# Fitting a minibinder to a DUF1826 protein

A lone tryptophan sits on a strand, at a site otherwise built from helices and loops. It belongs to our target, a DUF1826 domain-containing protein from Rhodobacterales, and we approach it with a 66-residue minibinder.

Here is the target, possibly one domain of the full protein: MTETVSVTSQGASPDQAEAREILESDSGLALQQVVQPGVGAAIWRRSLSSGFAEWIGNIPAGQLPALRALVDFRAVEGCIHAACDLSGLPAGTMRDLLASDIGALALMFAQVVRNPLMHLRFEAVTTDACRKFHVDQMPARLLCTYRGPGTQFGLRDASGQVVPAGKMRSGEVAILRGALWPGEEVTTLLHRSPPIAGTGEVRLFLALDPAVEPAAEARRLH

And here is the starting binder: MIDLEKIAKEFKKFFFNTKEAKELLKRMLKLVSSKDFIEQFNNYFGPPRLTKEEIIKLIKLLLKDD

Predicted complex (target, then binder):
Amino acid sequence: MTETVSVTSQGASPDQAEAREILESDSGLALQQVVQPGVGAAIWRRSLSSGFAEWIGNIPAGQLPALRALVDFRAVEGCIHAACDLSGLPAGTMRDLLASDIGALALMFAQVVRNPLMHLRFEAVTTDACRKFHVDQMPARLLCTYRGPGTQFGLRDASGQVVPAGKMRSGEVAILRGALWPGEEVTTLLHRSPPIAGTGEVRLFLALDPAVEPAAEARRLH
Amino acid sequence: MIDLEKIAKEFKKFFFNTKEAKELLKRMLKLVSSKDFIEQFNNYFGPPRLTKEEIIKLIKLLLKDD
Repeated sequence: MTETVSVTSQGASPDQAEAREILESDSGLALQQVVQPGVGAAIWRRSLSSGFAEWIGNIPAGQLPALRALVDFRAVEGCIHAACDLSGLPAGTMRDLLASDIGALALMFAQVVRNPLMHLRFEAVTTDACRKFHVDQMPARLLCTYRGPGTQFGLRDASGQVVPAGKMRSGEVAILRGALWPGEEVTTLLHRSPPIAGTGEVRLFLALDPAVEPAAEARRLH
Repeated sequence: MIDLEKIAKEFKKFFFNTKEAKELLKRMLKLVSSKDFIEQFNNYFGPPRLTKEEIIKLIKLLLKDD
């Protein structure tokens, strides 16, 4: 858990513009809105089709894919298929749909952050993912929960207490600004993983972060 | 009634404007016989809700060079 910087940087002074708004829409074009002034997160309020969601919900625990990789967005669809091969999730139309969906999200994310390289995480968790509300120490993150509860958002009120500011449902997609988002605005929209420990739930989620290779990051101190 | 050319133009402004994106769209054409793909695709582009035939036409419009 890396909380050290976010506590200090989450409190914007009165003179600093904040990125704290959630913009949302039924269209995938919503994801581009994360670049608009004041926006801390853009949420695409989509639903997974019922057959697809049912198929995902019925994947046996031993066949759930697990993947962490540094990849180009063009390789993401193939990486999902490879992870499914390793977990024993059979090939078929629903698996093709899953890989195609994640590939499309990776393409969209690469365009928004203007970086073709990303850290890809696609994994299932059953443990307590209760984390403190925070801002990620990276430029941006794309999140989608395919099974189980989604990300929760918060804002600090005038007393410094975190109050709920929204949440994501399964199937919804967000791009969040992190603390390293370029420009003058300070990201003050907080988020956390939902608590699931002891519930019997399996949370299957996708997270994409832009690659911040040391050499590339040094050149991109723009 | 549904202006697929306008929808395609709007999405090409931000997404699906590279050769690599077009390869993904070509793979999506292989999934159009799936009811779940049709529903999921409608969720990608939002309203209006499109028929299978309209989705095929839209993907082909997204594949065209401008």

Every structure and outcome you will meet is computed, and none has been checked by experiment. The starting design, our current lead, has no reliable docking position.

## p.Phe15Gly

We begin with p.Phe15Gly, and predicted affinity rises sharply. The binder now settles onto the target, with its loop residue Gly15 just grazing target Leu107 and Gln111. So little contact suggests that the benefit comes from removing bulk or freeing the backbone. This becomes the current lead.

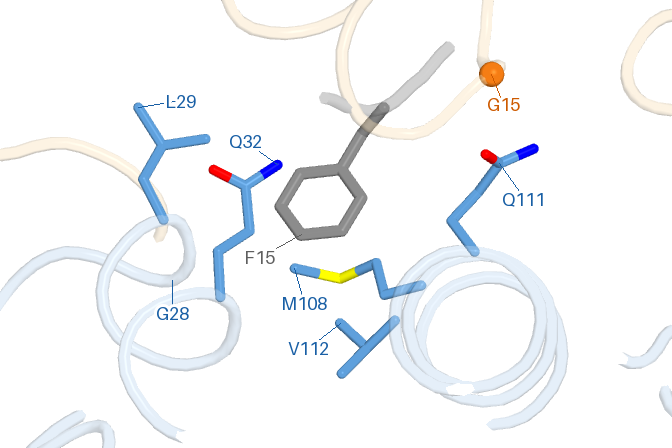
The p.Phe15Gly substitution, old side chain in gray and new in orange, with target residues including Met108 and Gln111 in blue. In every panel, a dashed line is a polar contact in that particular model; the text goes by what most predictions agree on, which may be fewer bonds.

## p.Glu39Asn

With p.Glu39Asn, in the binder's third helix, computed binding goes down. Glutamate rests against target Ser49, whereas the shorter asparagine hardly reaches it. Binder Tyr44 picks up target Met108, apparently without compensating. We keep glutamate.

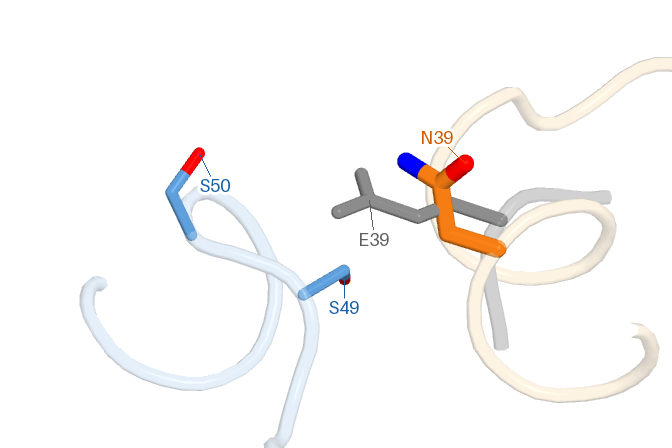
The p.Glu39Asn substitution with target Ser49 and Ser50.

## p.Lys13Asn and p.Leu31Ala

Together, p.Lys13Asn and p.Leu31Ala make a far poorer predicted binder. In the current lead, Lys13 on the first helix brushes target Gln32 and Gln111, while Leu31 on the second leans on target Asp96. With both shortened, docking becomes uncertain. Either could be responsible, and we keep neither.

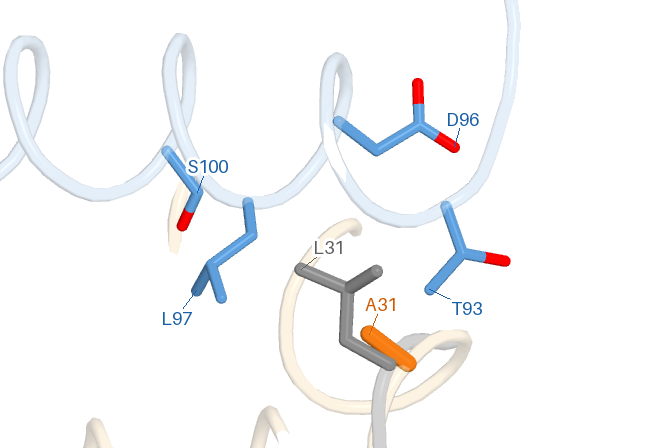
The p.Leu31Ala substitution, laid onto the earlier pose, with target Thr93, Asp96, Leu97 and Ser100.

## p.Phe11Trp

Next comes p.Phe11Trp, which ranks much lower. Binder Phe11 has no consistent target contact, so the interface does not explain why the pose is lost. Perhaps the larger ring disturbs the binder's own packing. Phenylalanine stays.

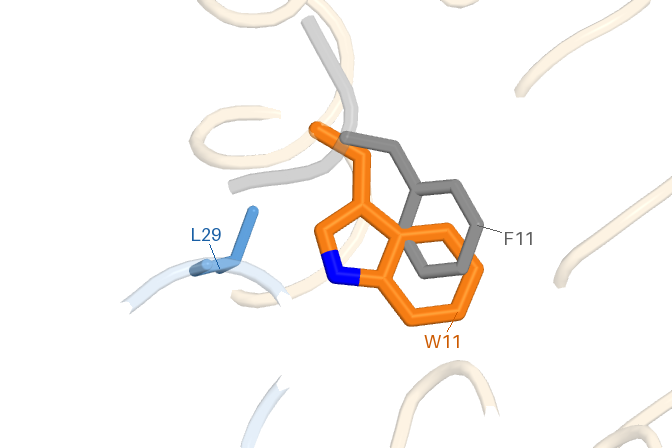
The p.Phe11Trp substitution with target Leu29.

## p.Phe14Trp and p.Leu24Arg

The pair p.Phe14Trp and p.Leu24Arg is predicted to be very harmful. Binder Phe14 lies against target Gly28, Leu29, Gln32 and Met108; binder Leu24 covers target Ser100, Gly103 and Ala104. The variant has no dependable pose. Crowding at the first patch or a buried charge at the second could explain that. Both are dropped.

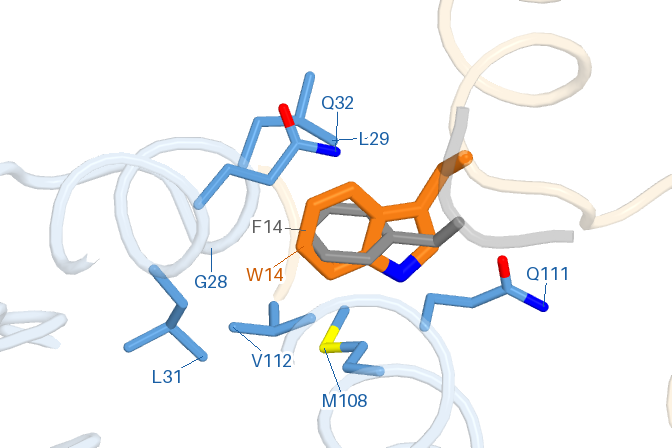
The p.Phe14Trp substitution with target Gly28, Leu29, Gln32 and Met108.

## p.Leu31Tyr

When we try p.Leu31Tyr, predicted affinity falls steeply. Leucine's contact with target Asp96 gives way to an unresolved docking position. Since this substitution comes alone, we can infer that the spot accommodates an aliphatic chain better than a large, rigid ring. We retain leucine.

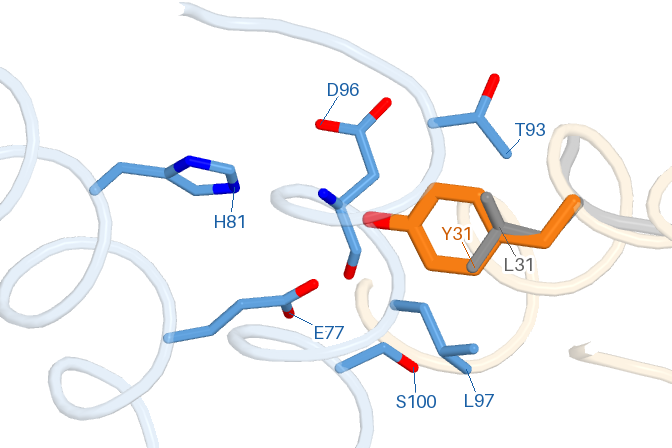
The p.Leu31Tyr substitution, laid onto the earlier pose, with target Thr93, Asp96, Leu97 and Ser100.

## p.Glu10Leu and p.Phe14Arg

Combine p.Glu10Leu with p.Phe14Arg, and computed binding goes down heavily. Both original residues touch target Leu29 from the binder's first helix, and the variant cannot be placed with confidence. Arginine may be unwelcome beside target Leu29 and Met108, but we cannot separate its effect from that of Leu10. The current lead stands.

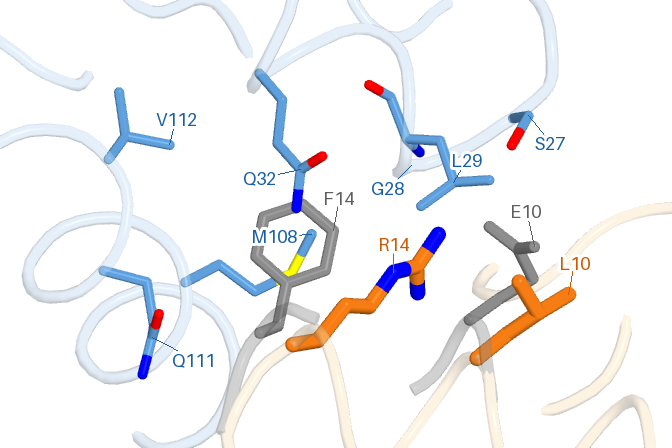
The p.Glu10Leu and p.Phe14Arg substitutions with target Gly28, Leu29, Gln32 and Met108.

## p.Arg27Ala and p.Gln40Lys

A design carrying p.Arg27Ala and p.Gln40Lys ranks far lower. Binder Arg27 forms a salt bridge with target Glu77. Binder Gln40 nestles against target Leu48 and Phe52 and hydrogen-bonds to the backbone of Ser49. Deleting an ion pair and putting charge beside hydrophobic residues are both plausible reasons why stable docking disappears. Neither substitution goes forward.

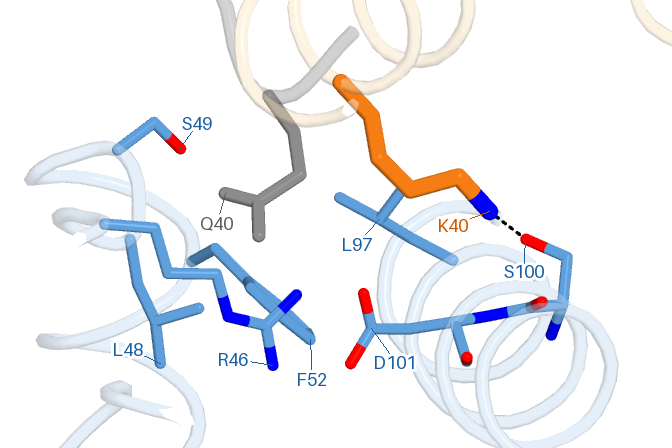
The p.Gln40Lys substitution with target Leu48, Ser49, Phe52 and Leu97.

## p.Phe14His

On its own, p.Phe14His gives a poorer predicted binder. Histidine keeps phenylalanine's contacts with target Leu29 and Gln32, even adding a hydrogen bond to the latter, but gives up Gly28 and Met108. The polar bond seems not to repay the lost nonpolar contact, so we set it aside.

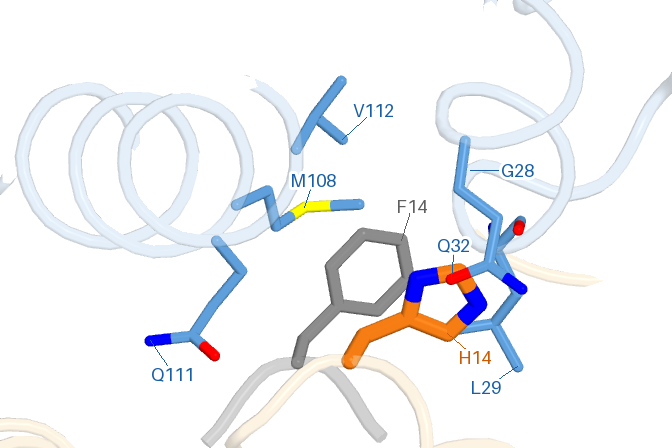
The p.Phe14His substitution with target Gly28, Leu29, Gln32 and Met108.

## p.Phe14Ala and p.Glu20Asp

Now take p.Phe14Ala with p.Glu20Asp: computed binding goes up substantially. Of the ring's former partners, alanine keeps only target Met108. On the second helix, Asp20 still touches target Phe73, and glutamate's simple packing against target Arg74 becomes a salt bridge. Binder Tyr44 also gains target Ala104 and Met108.

The shorter side chains may let the binder seat differently, though we cannot credit either alone. Both enter the current lead.

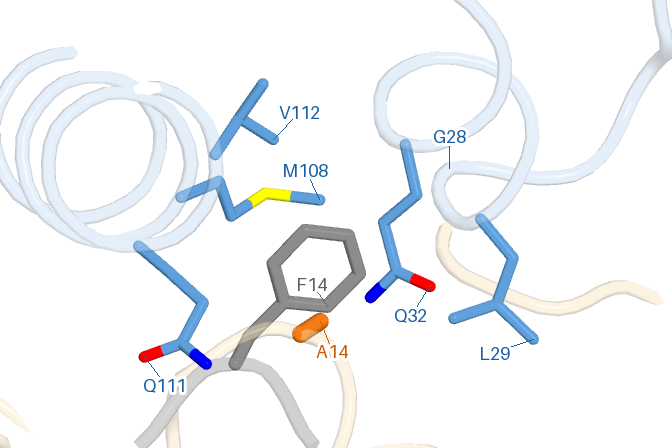
The p.Phe14Ala substitution with target Gly28, Leu29, Gln32 and Met108.

## p.Ser34Leu

In a binder loop, p.Ser34Leu is predicted to be severely harmful. Serine only skims target Thr93, yet leucine leaves the complex without a trustworthy pose. That faint contact explains little; the loop may need a small or polar residue. Serine remains.

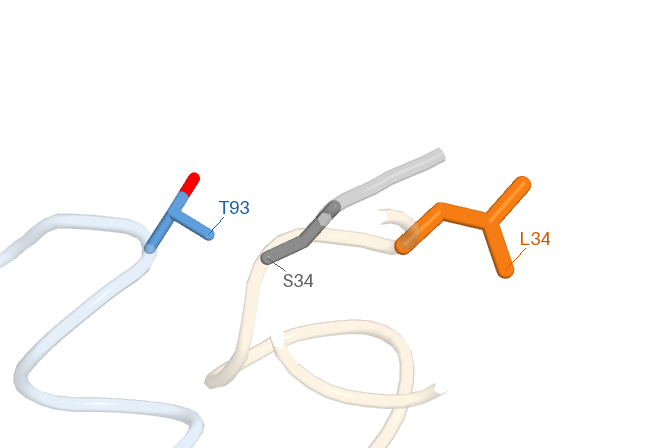
The p.Ser34Leu substitution, laid onto the earlier pose, with target Thr93.

## p.Asn43Gly

Predicted affinity rises with p.Asn43Gly, late in the binder's third helix. Asparagine hydrogen-bonds to the backbone of target Ser47; glycine forfeits that bond and only lightly meets target Asp26 and Trp44, our lone tryptophan. These contacts hardly account for the gain, but glycine may help the neighbouring binder Tyr44 settle. We carry it into the current lead.

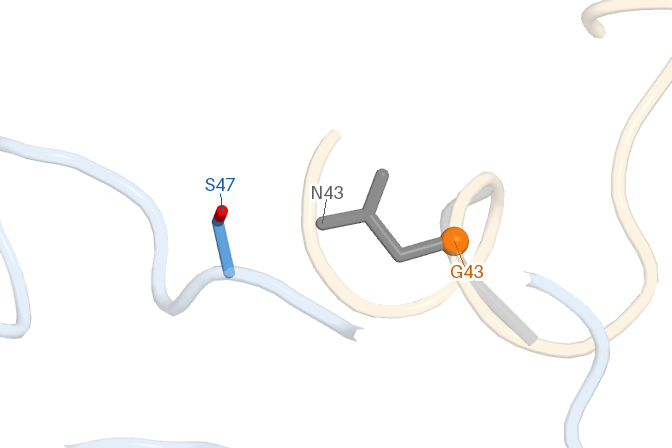
The p.Asn43Gly substitution with target Ser47.

## p.Tyr44Arg

One position along, p.Tyr44Arg ranks lower. The binder's tyrosine packs against target Trp44 and Ala104, hydrogen-bonds to Asp101, and makes a backbone-to-backbone bond with Gly28. Arginine holds no lasting contact.

The losses spread: binder Ala14 leaves target Met108, binder Ala21 leaves target Leu107, and binder Phe45 leaves target Gly28. The tyrosine appears to steady the wider interface, and we keep it.

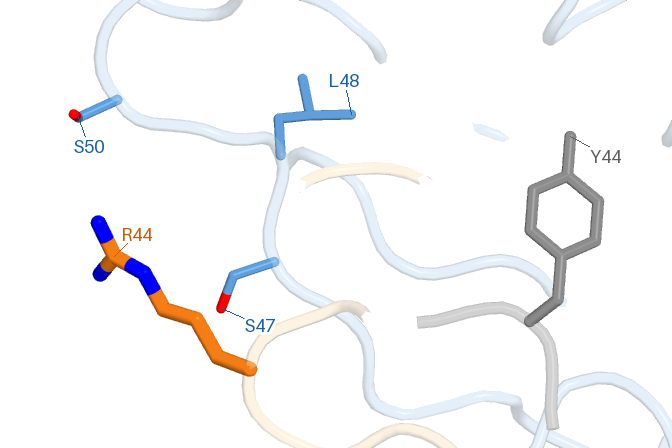
The p.Tyr44Arg substitution, with the old binder laid onto the new pose, near target Ser47, Leu48 and Ser50.

## p.Asp36Asn

The substitution p.Asp36Asn is predicted to be harmless, with no real gain. From the third helix, either residue hydrogen-bonds to target Ser49 and the backbone of Gly51 and Phe52, while packing against Ser49, Gly51 and Met94. Shape and hydrogen bonding therefore seem to matter more here than charge. The current lead keeps aspartate.

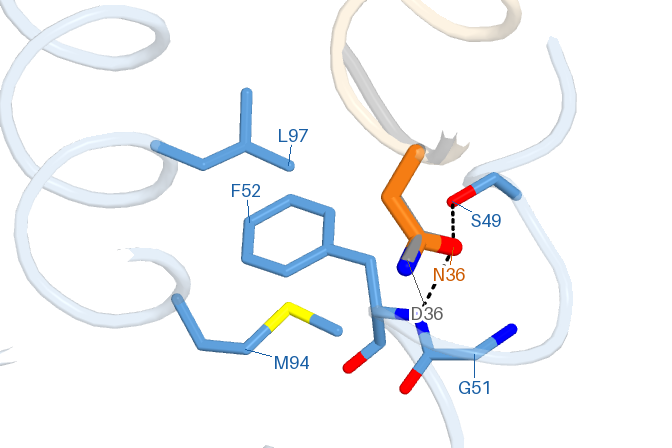
The p.Asp36Asn substitution with target Ser49, Gly51, Phe52 and Met94.

## p.Leu31Met and p.Gln40Met

With p.Leu31Met and p.Gln40Met, predicted affinity is essentially unchanged. Binder Met31 keeps target Asp96 and adds Leu97. Binder Met40 preserves glutamine's packing on target Leu48, Phe52 and Leu97, but trades the hydrogen bond to Ser49 for simple contact.

Elsewhere, binder Tyr44 gains backbone hydrogen bonds with target Ser27 and Leu29, while binder Lys13, Ala14 and Leu24 let go of target Gln32, Met108 and Gly103, respectively. Gains and losses may cancel, and we adopt neither methionine.

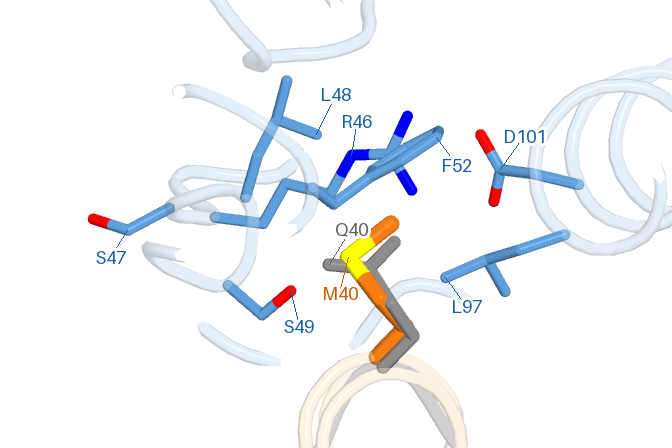
The p.Gln40Met substitution with target Leu48, Ser49, Phe52 and Leu97.

## What this target wants

Our best design carries p.Phe14Ala, p.Phe15Gly, p.Glu20Asp and p.Asn43Gly. It ranks far above the start, and its interface is modelled with confidence.

Its sequence is: MIDLEKIAKEFKKAGFNTKDAKELLKRMLKLVSSKDFIEQFNGYFGPPRLTKEEIIKLIKLLLKDD

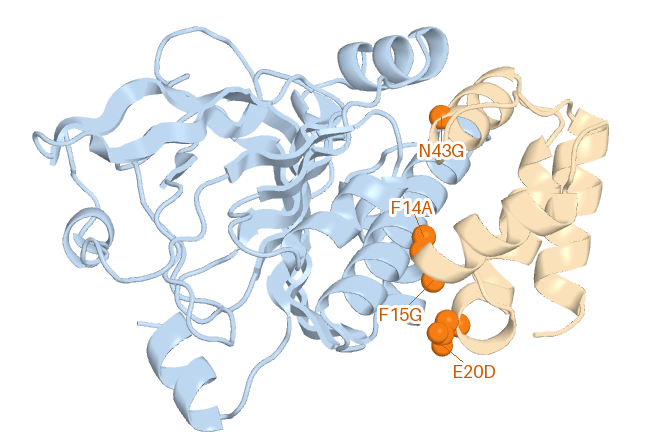
The final complex, target in pale blue and binder in pale orange, with side chains that differ from the start as orange spheres.

The predictions favor nonpolar cover for the target's helical stretch from Leu97 to Met108, supplied by binder Ala14, Phe16, Ala21, Leu24, Phe37 and Phe45. They also favor tyrosine at binder position 44, where a ring can meet target Trp44 and a hydroxyl can reach Asp101.

Around that core, the modelled binder pairs Arg27 with target Glu77, sets Asp20 against target Phe73, and holds the target's Ser49 region with Asp36, Glu39 and Gln40. Asparagine serves equally at binder position 36, and methionines are tolerated together at 31 and 40.

The predictions also reward restraint in the binder: glycine at 15 and 43, and alanine at 14 when accompanied by Asp20. They disfavor extra bulk at 11, 31 and 34, histidine at 14, asparagine at 39 and arginine at 44. New positive charges at 14, 24 and 40 deserve caution too, although each is tried only alongside another substitution.